Side-chain swaps in a nanobody against a PRC-barrel protein

The target is a PRC-barrel domain-containing protein, or possibly one domain of it. Its site spreads over loops, strands and a short helical stretch, mixing hydrophobic side chains with charged ones and exposed backbone.

Target sequence: MESSFGKEMLGRIVQDRKGKEVGTLVDFVIDISNGEISDLVIAFGNNLDVSRVSYPSKDGNVFIPSTDVSSFGQVILLKI

Starting nanobody (VHH): QVQLVESGGGVVQPGRSLRLSCAASGFTSSIIIMGWYRQAPGKQRELVALIFTSDGGTNYADSVKGRFTISRDNSKNTMYLQMNSLKPEDTAVYYCAAIAREGSRRVLLYWGQGTQVTVSS

Co-folded model of the target and the binder:
């Protein structure tokens, strides 16, 4: 069972490995069975390259596995 | 063992203030975000304030903005919630929460046990 962390309270810019802005972090998906954050919920930006890796999407958001995050700083940096 | 321990809850009259504390211990890796949730009877748990450890950036739910202030003592891994101008609607169990990266791949959400805040005349 999954749960939302804090819809729309995050607001950090998300960049791909090359530093290109791909969207804004708006939530985390929580697996409440084990307390893990399975995905980042990213509001779609002006960069379509993220969609080419076939991440799931819903209601204008893309769901990126937390394992694809390189760092959680002032900017969320993806490994890809 | 990772622990989040809340303190500072109580019963107060409307218009008064309380300061909640959350002491974090046992973390072997970086805490990314700390925050306060609350859950009132019959309602879903809601995030009321958060702070990013990377730069101290904060955000607040609209219902508490201007009245509540989250802060963190980086040297002690302790987070605070200053709650001013308390209203009966603020009555809830308040939970400390933390998001931390454990090892190279896992991101985990930790919870405290909660502290009761009751605002009533």
């Amino acid at each position: 069972m999954e749960s939302s962390f804090g819809k729309e309270m995050l607001g950090r810019i998300v960049q791909d490995r090359k530093g290109k802005e791909v969207g804004t972090l708006v939530d985390f998906v929580i697996d409440i069975s084990n307390g893990e954050i399975s995905d980042l919920v990213i509001a779609f930006g002006n960069n379509l390259d993220v969609s080419r890796v076939s991440y799931p999407s819903k209601d204008g958001n893309v769901f990126i596995p937390s394992t694809d995050v390189s760092s959680f700083g002032q900017v969320i940096l993806l490994k890809i | 063992q990772v622990q989040l321990v809340e303190s500072g809850g109580g019963v107060v009259q409307p218009g008064r203030s309380l300061r909640l504390s959350c002491a974090a211990s046992g973390f072997t890796s970086s805490i990314i975000i700390m925050g306060w949730y609350r859950q009132a009877p019959g309602k879903q748990r809601e995030l009321v304030a958060l702070i990013f450890t990377s730069d101290g950036g904060t955000n607040y739910a609209d219902s508490v903005k201007g009245r509540f202030t989250i802060s963190r003592d980086n040297s002690k891994n302790t987070m605070y919630l200053q709650m001013n101008s308390l209203k009966p609607e603020d009555t809830a169990v308040y939970y400390c929460a933390a998001i931390a990266r454990e090892g190279s791949r896992r991101v985990l959400l930790y919870w405290g046990q909660g502290t009761q805040v009751t605002v009533s005349s």

Residues are numbered sequentially along each chain, not by an antibody scheme. At the start, the binder's CDR2 lies against target M9, L10 and R12, its CDR1 meets F28 and F72, and its framework reaches F5. CDR3 runs along target G35 to I37 and across to S66 through F72.

All structures and binding changes here are computed by a model of each complex, not measured. Each variant is made from, and compared with, the best design so far, called the template.

The first swap, R105G in CDR3, is predicted to bind more tightly. The arginine sits near the like charge of target K79, whereas glycine makes no lasting contact, so relief of repulsion is a plausible reason. Although binder D55 stops leaning on target Q74, the balance is favorable and G105 joins the template.

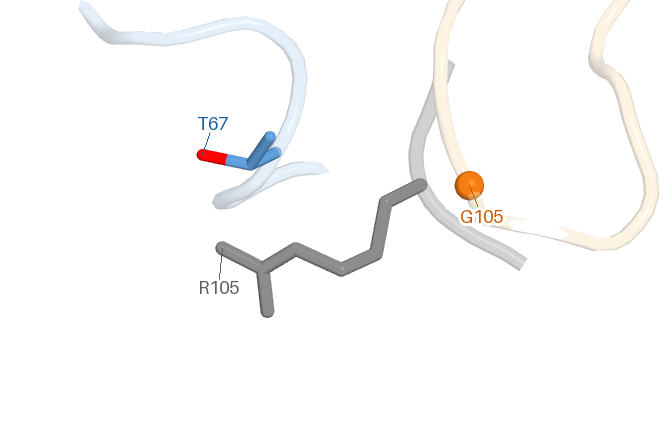
R105G beside target T67, with the old side chain in gray, the new residue in orange and the target in blue. Only one of the repeated predictions is pictured each time, with dashes for its possible hydrogen bonds; some don't hold up in repeat predictions, and the text doesn't count them.

Pairing I99D with L108V in CDR3 makes predicted affinity far lower. In the template, I99 rests among target F5, F28 and I37, and L108 lies against target E36. The model cannot place this variant reliably. Burying a carboxylate among hydrophobic groups is probably costly, but the two swaps are not separated here, and neither is kept.

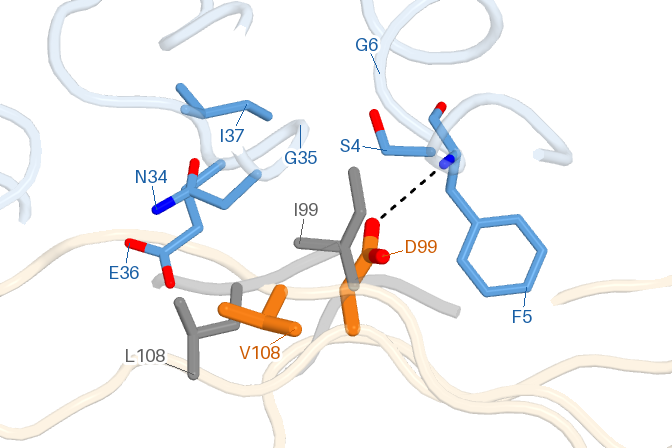
I99D and L108V with target F5 and the stretch from N34 to I37.

R101L, also in CDR3, is predicted to bind much more weakly. The arginine hydrogen-bonds to the backbone of target S66, V69 and S70 and touches F72. Leucine's side chain can donate no hydrogen bonds, which may be why no dependable complex emerges. R101 stays.

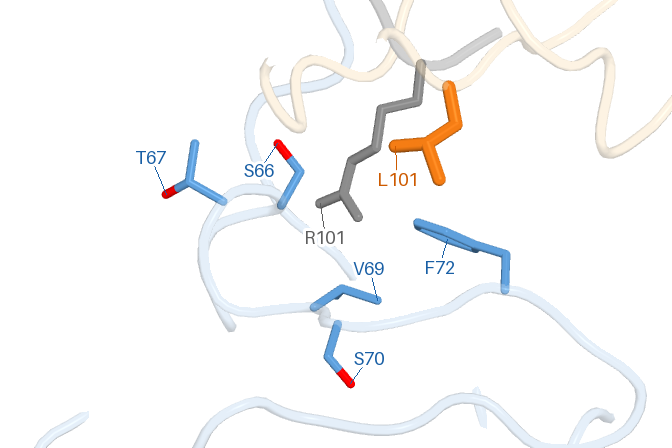
R101L near target S66, V69, S70 and F72.

With F52Q in CDR2, predicted affinity is far lower. The phenylalanine ring lies against target L10 and R12, while the glutamine variant has no well-defined placement. A flexible polar amide is presumably a poor substitute for that broad nonpolar face, and the template is unchanged.

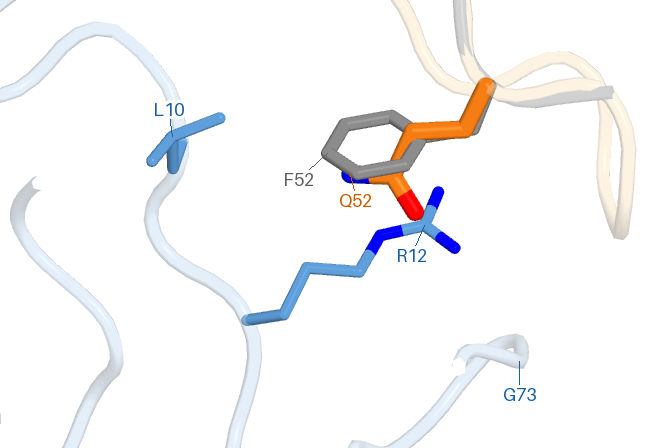
F52Q laid onto the template's pose, with target L10, R12 and G73.

The CDR3 swap L109D gives much weaker predicted binding. Binder L109 touches target I30 and forms a main-chain hydrogen bond with target G35. With aspartate the binding geometry is uncertain, plausibly because a short charged group must shed water beside a hydrophobic surface.

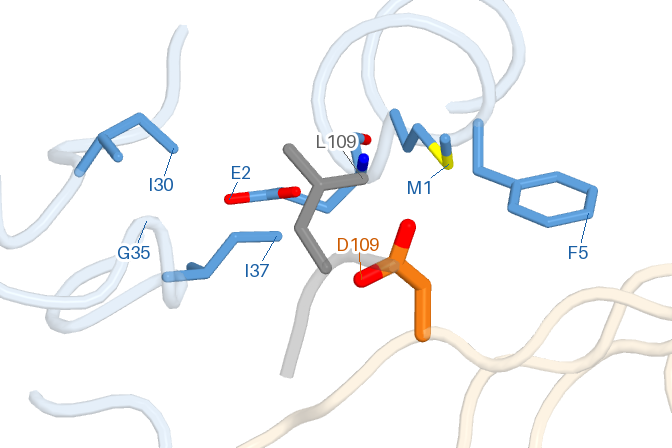
L109D among target F5, I30, G35 and I37.

L109E is likewise predicted to bind far more weakly. Glutamate reaches one carbon further than aspartate, yet no trustworthy arrangement replaces the leucine's contacts with target I30 and G35. Short reach alone seems not to be the problem, and the template keeps L109.

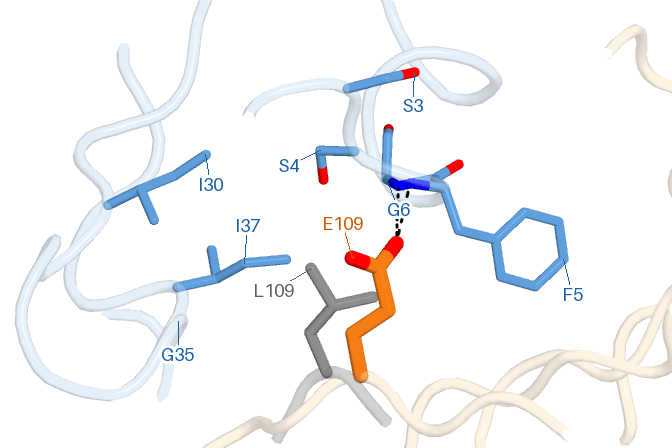
L109E with target F5, G6, I30, G35 and I37.

In CDR2, L50Y lowers predicted affinity sharply. The leucine fits against target F5 and M9, and with tyrosine the model settles on no clear binding mode. The larger, rigid ring may not fit that space, so the swap's failure could be steric. L50 remains.

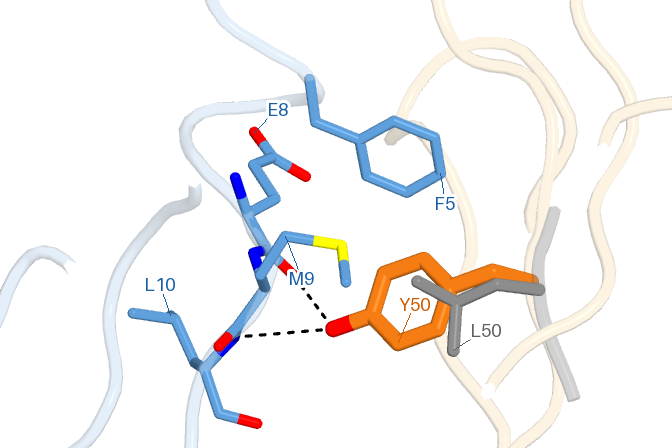
L50Y beside target F5, E8, M9 and L10.

N59L, in the same loop, is predicted to bind much more weakly. Asparagine both touches target M9 and hydrogen-bonds to its backbone, whereas the leucine variant cannot be positioned with confidence. The side chains are similar in size, which points to the missing polar amide. The swap is dropped.

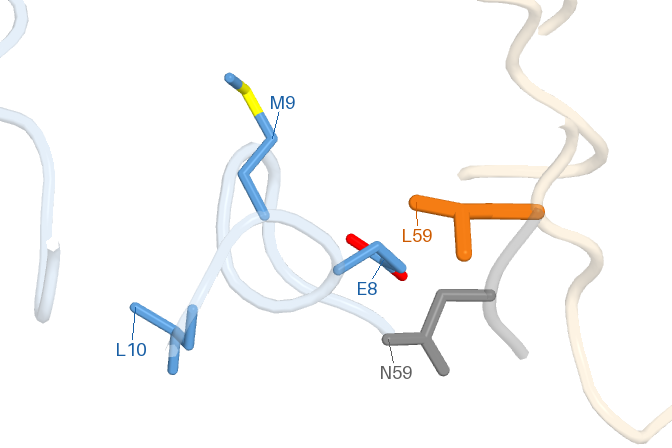
N59L next to target E8, M9 and L10.

Combining D55N in CDR2 with L109S in CDR3 leaves predicted affinity far lower. The first swap removes the charge that pairs with target R12, and the second removes the hydrophobic group that meets target I30. No reliable complex results, and either loss could be responsible. Neither swap goes forward.

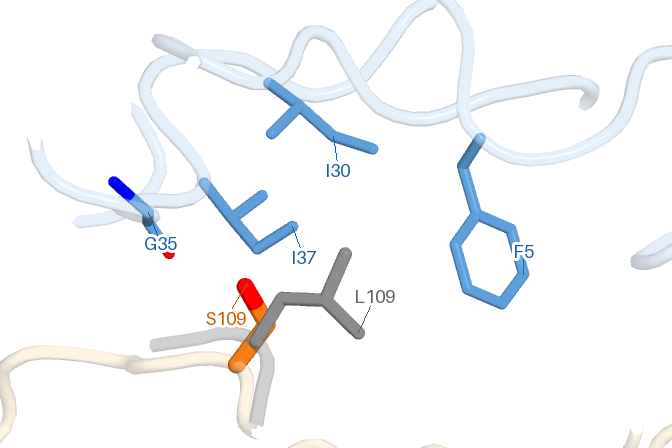
L109S laid onto the template's pose, with target F5, I30, G35 and I37.

The CDR3 pair I99V and L108F is predicted to bind more tightly. Valine keeps the contacts with target F5 and I37 but gives up F28, while phenylalanine covers target G35 as well as E36. Binder L109 loses touch with target I30. Unlike aspartate, valine keeps position 99 hydrophobic, though this variant alone cannot show which swap helps. Both enter the template.

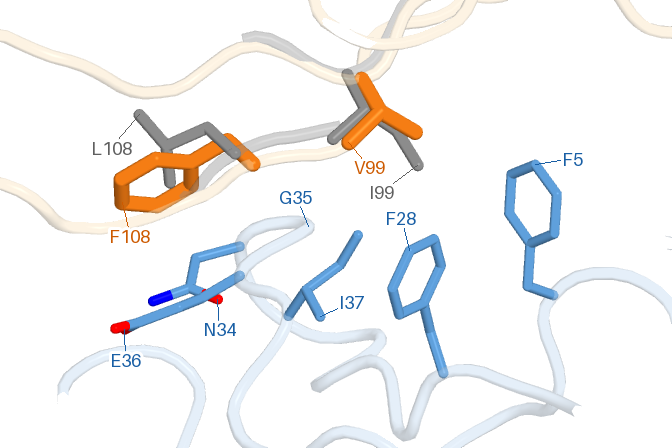
I99V and L108F with target F5, F28, G35, E36 and I37.

For L109R, predicted affinity is much lower. Leucine in this template touches target F5 and keeps its backbone bond to G35. With arginine the nanobody sits differently, and residue 109 makes main-chain hydrogen bonds with target I30 and I32 and a salt bridge with target D39. New polar contacts need not be a gain when they come at the cost of the original arrangement. L109 is retained.

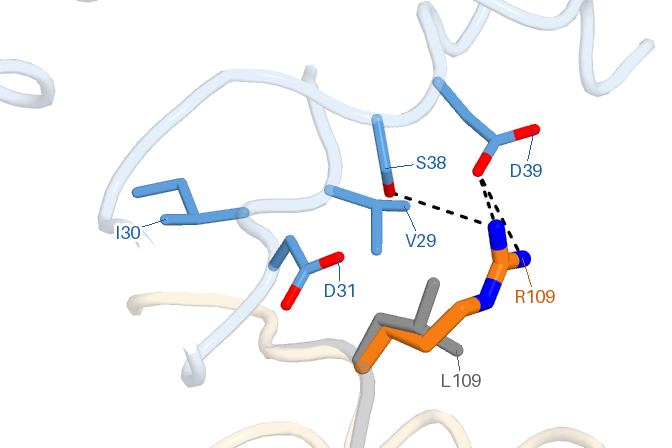
L109R with the template laid onto the new pose, near target I30, D31 and D39.

R106Y in CDR3 is predicted to bind far more weakly. The arginine forms a salt bridge with target E36, which neutral tyrosine cannot reproduce, and the variant's placement is unresolved. Compare R105, which sat near a like charge: neighboring arginines can apparently have opposite value, depending on what they face. R106 stays.

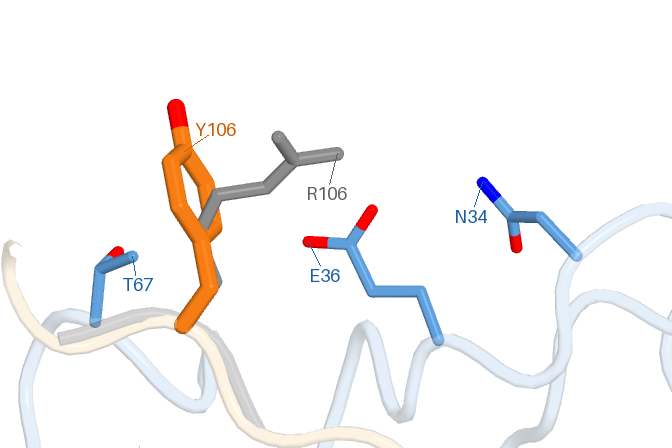
R106Y laid onto the template's pose, with target N34, E36 and T67.

Reversing one earlier swap with F108L leaves predicted affinity essentially unchanged. Leucine still meets target E36 but not G35, and binder L109 regains target I30. Since this variant retains V99, the earlier gain probably owes more to I99V, though the contacts do not show why. The template keeps F108.

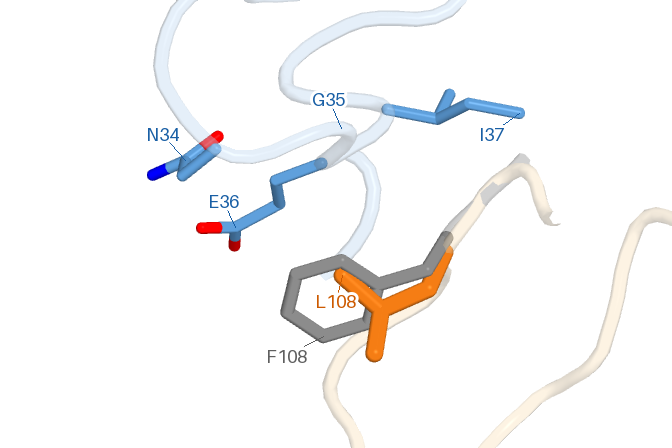
F108L along target N34, G35, E36 and I37.

I33L in CDR1 is predicted to bind about as tightly as the template. Leucine keeps the contact with target F28 and adds F5, while binder V99 and L109 pick up target F28 and I30 respectively. Extra contacts do not automatically raise predicted affinity, and I33 remains.

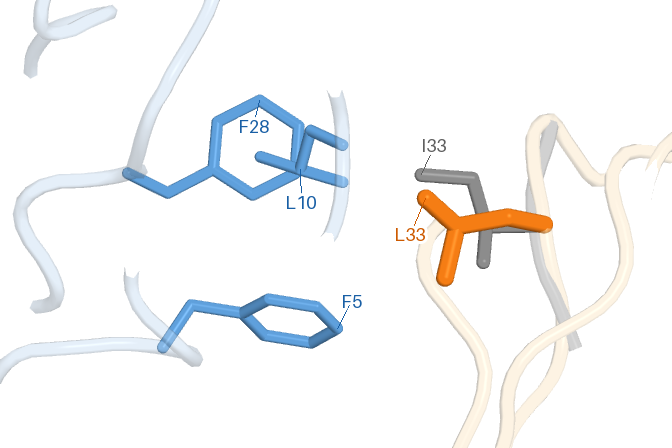
I33L with target F5, L10 and F28.

N59Y in CDR2 brings a large fall in predicted affinity. Tyrosine lies against target E8, giving up asparagine's contact and hydrogen bond with M9. Binder F52 also loses target L10, although binder R106 now rests against target E36. Both replacements at position 59 remove the amide, supporting the inference that its backbone hydrogen bond matters. N59 is kept.

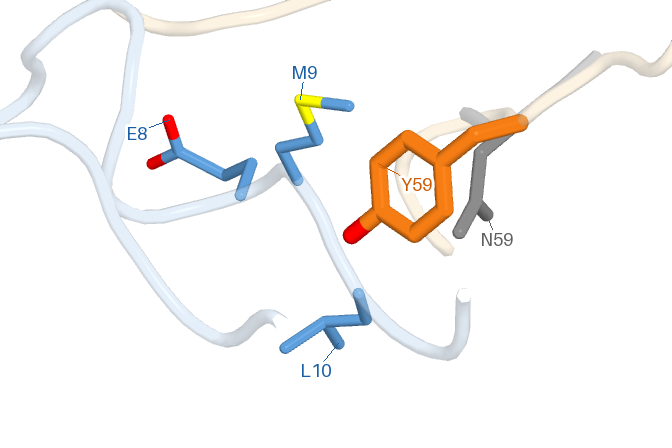
N59Y beside target E8, M9 and L10.

Together, R101Y and R106W in CDR3 give far weaker predicted binding. Aromatic rings replace the arginine that bonds to the backbone of target S66, V69 and S70 and the one that pairs with target E36. The model finds no convincing complex, in line with the single swaps at both positions, and the template stands.

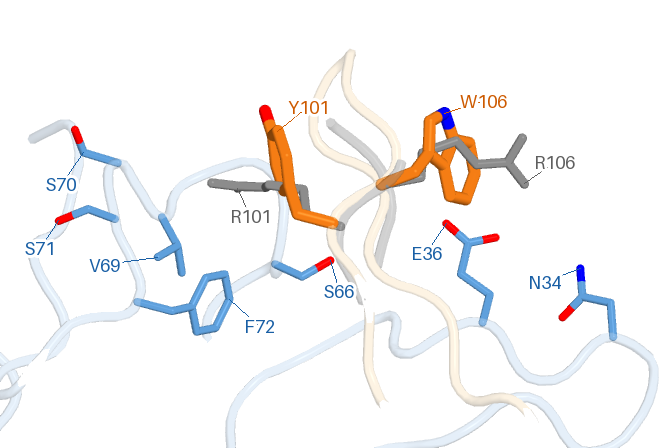
R101Y and R106W laid onto the template's pose, with target E36, S66, V69, S70 and F72.

S54G in CDR2 combined with L109R is predicted to bind much more weakly. Glycine loses serine's hydrogen bond to target R12 and its contact with G73. R109 again leaves target F5 and G35 for I30, I32 and D39. Because L109R alone already causes a large predicted loss, this says little about S54G. Neither is adopted.

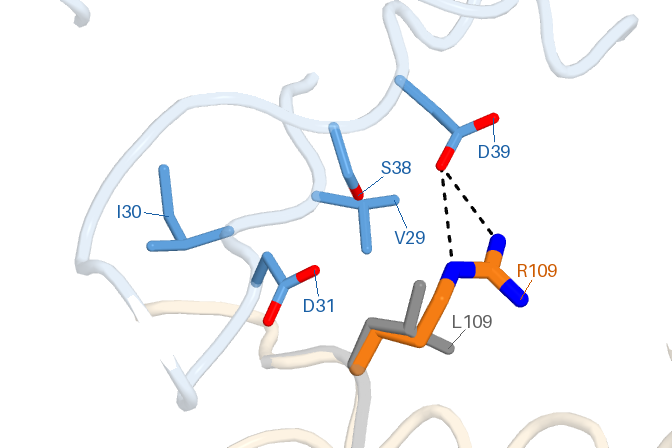
L109R with the template laid onto the new pose, showing target V29, I30, D31, S38 and D39.

With F52W in CDR2, predicted affinity is higher. Tryptophan preserves the contacts with target L10 and R12 and extends to I76, while binder S54 no longer touches target G73. Set beside F52Q, this suggests that the patch favors a broad aromatic surface. W52 joins the template.

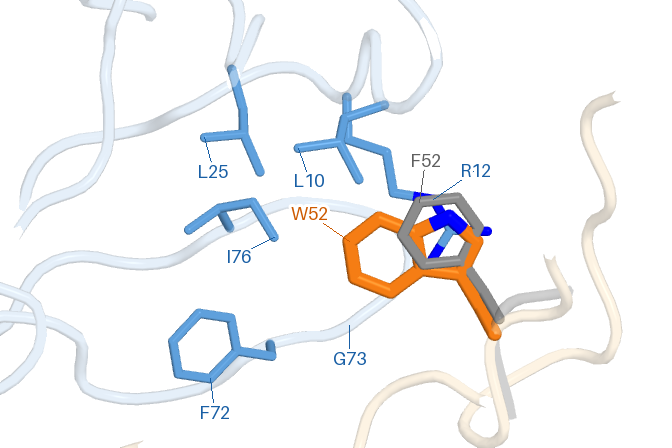
F52W among target L10, R12, L25, F72, G73 and I76.

The best design overall carries F52W, I99V, R105G and L108F. It is predicted to bind far more tightly than the start, and its interface is modelled with confidence.

Final sequence: QVQLVESGGGVVQPGRSLRLSCAASGFTSSIIIMGWYRQAPGKQRELVALIWTSDGGTNYADSVKGRFTISRDNSKNTMYLQMNSLKPEDTAVYYCAAVAREGSGRVFLYWGQGTQVTVSS

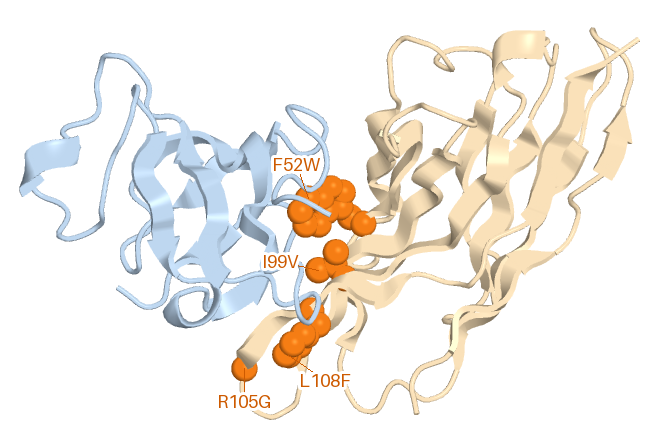
The final complex, with the target in pale blue, the binder in pale orange and side chains that differ from the start as orange spheres.

The predictions favor a binder that covers this target's hydrophobic surface with nonpolar side chains of suitable size. That means tryptophan at 52 against target L10, R12 and I76, leucine at 50 against F5 and M9, a small aliphatic residue at 99 against F5 and I37, and leucine at 109 against F5, I30 and I37. Binder V107 and L109 also pair their backbones with target I37 and G35. Position 33 accepts isoleucine or leucine, and position 108 leucine or phenylalanine.

Around that core, the predictions favor specific polar partners: binder N59 for the backbone of target M9, R101 for the backbone of target S66, V69 and S70, and R106 for target E36. Binder S54 and D55 engage target R12, though neither is tested alone. Glycine is preferred to arginine at 105, where the positive charge lies near target K79. The changes to avoid are charge at 109 and probably at 99, glutamine at 52, a bulky ring at 50, and hydrophobic or aromatic replacements at 59, 101 and 106.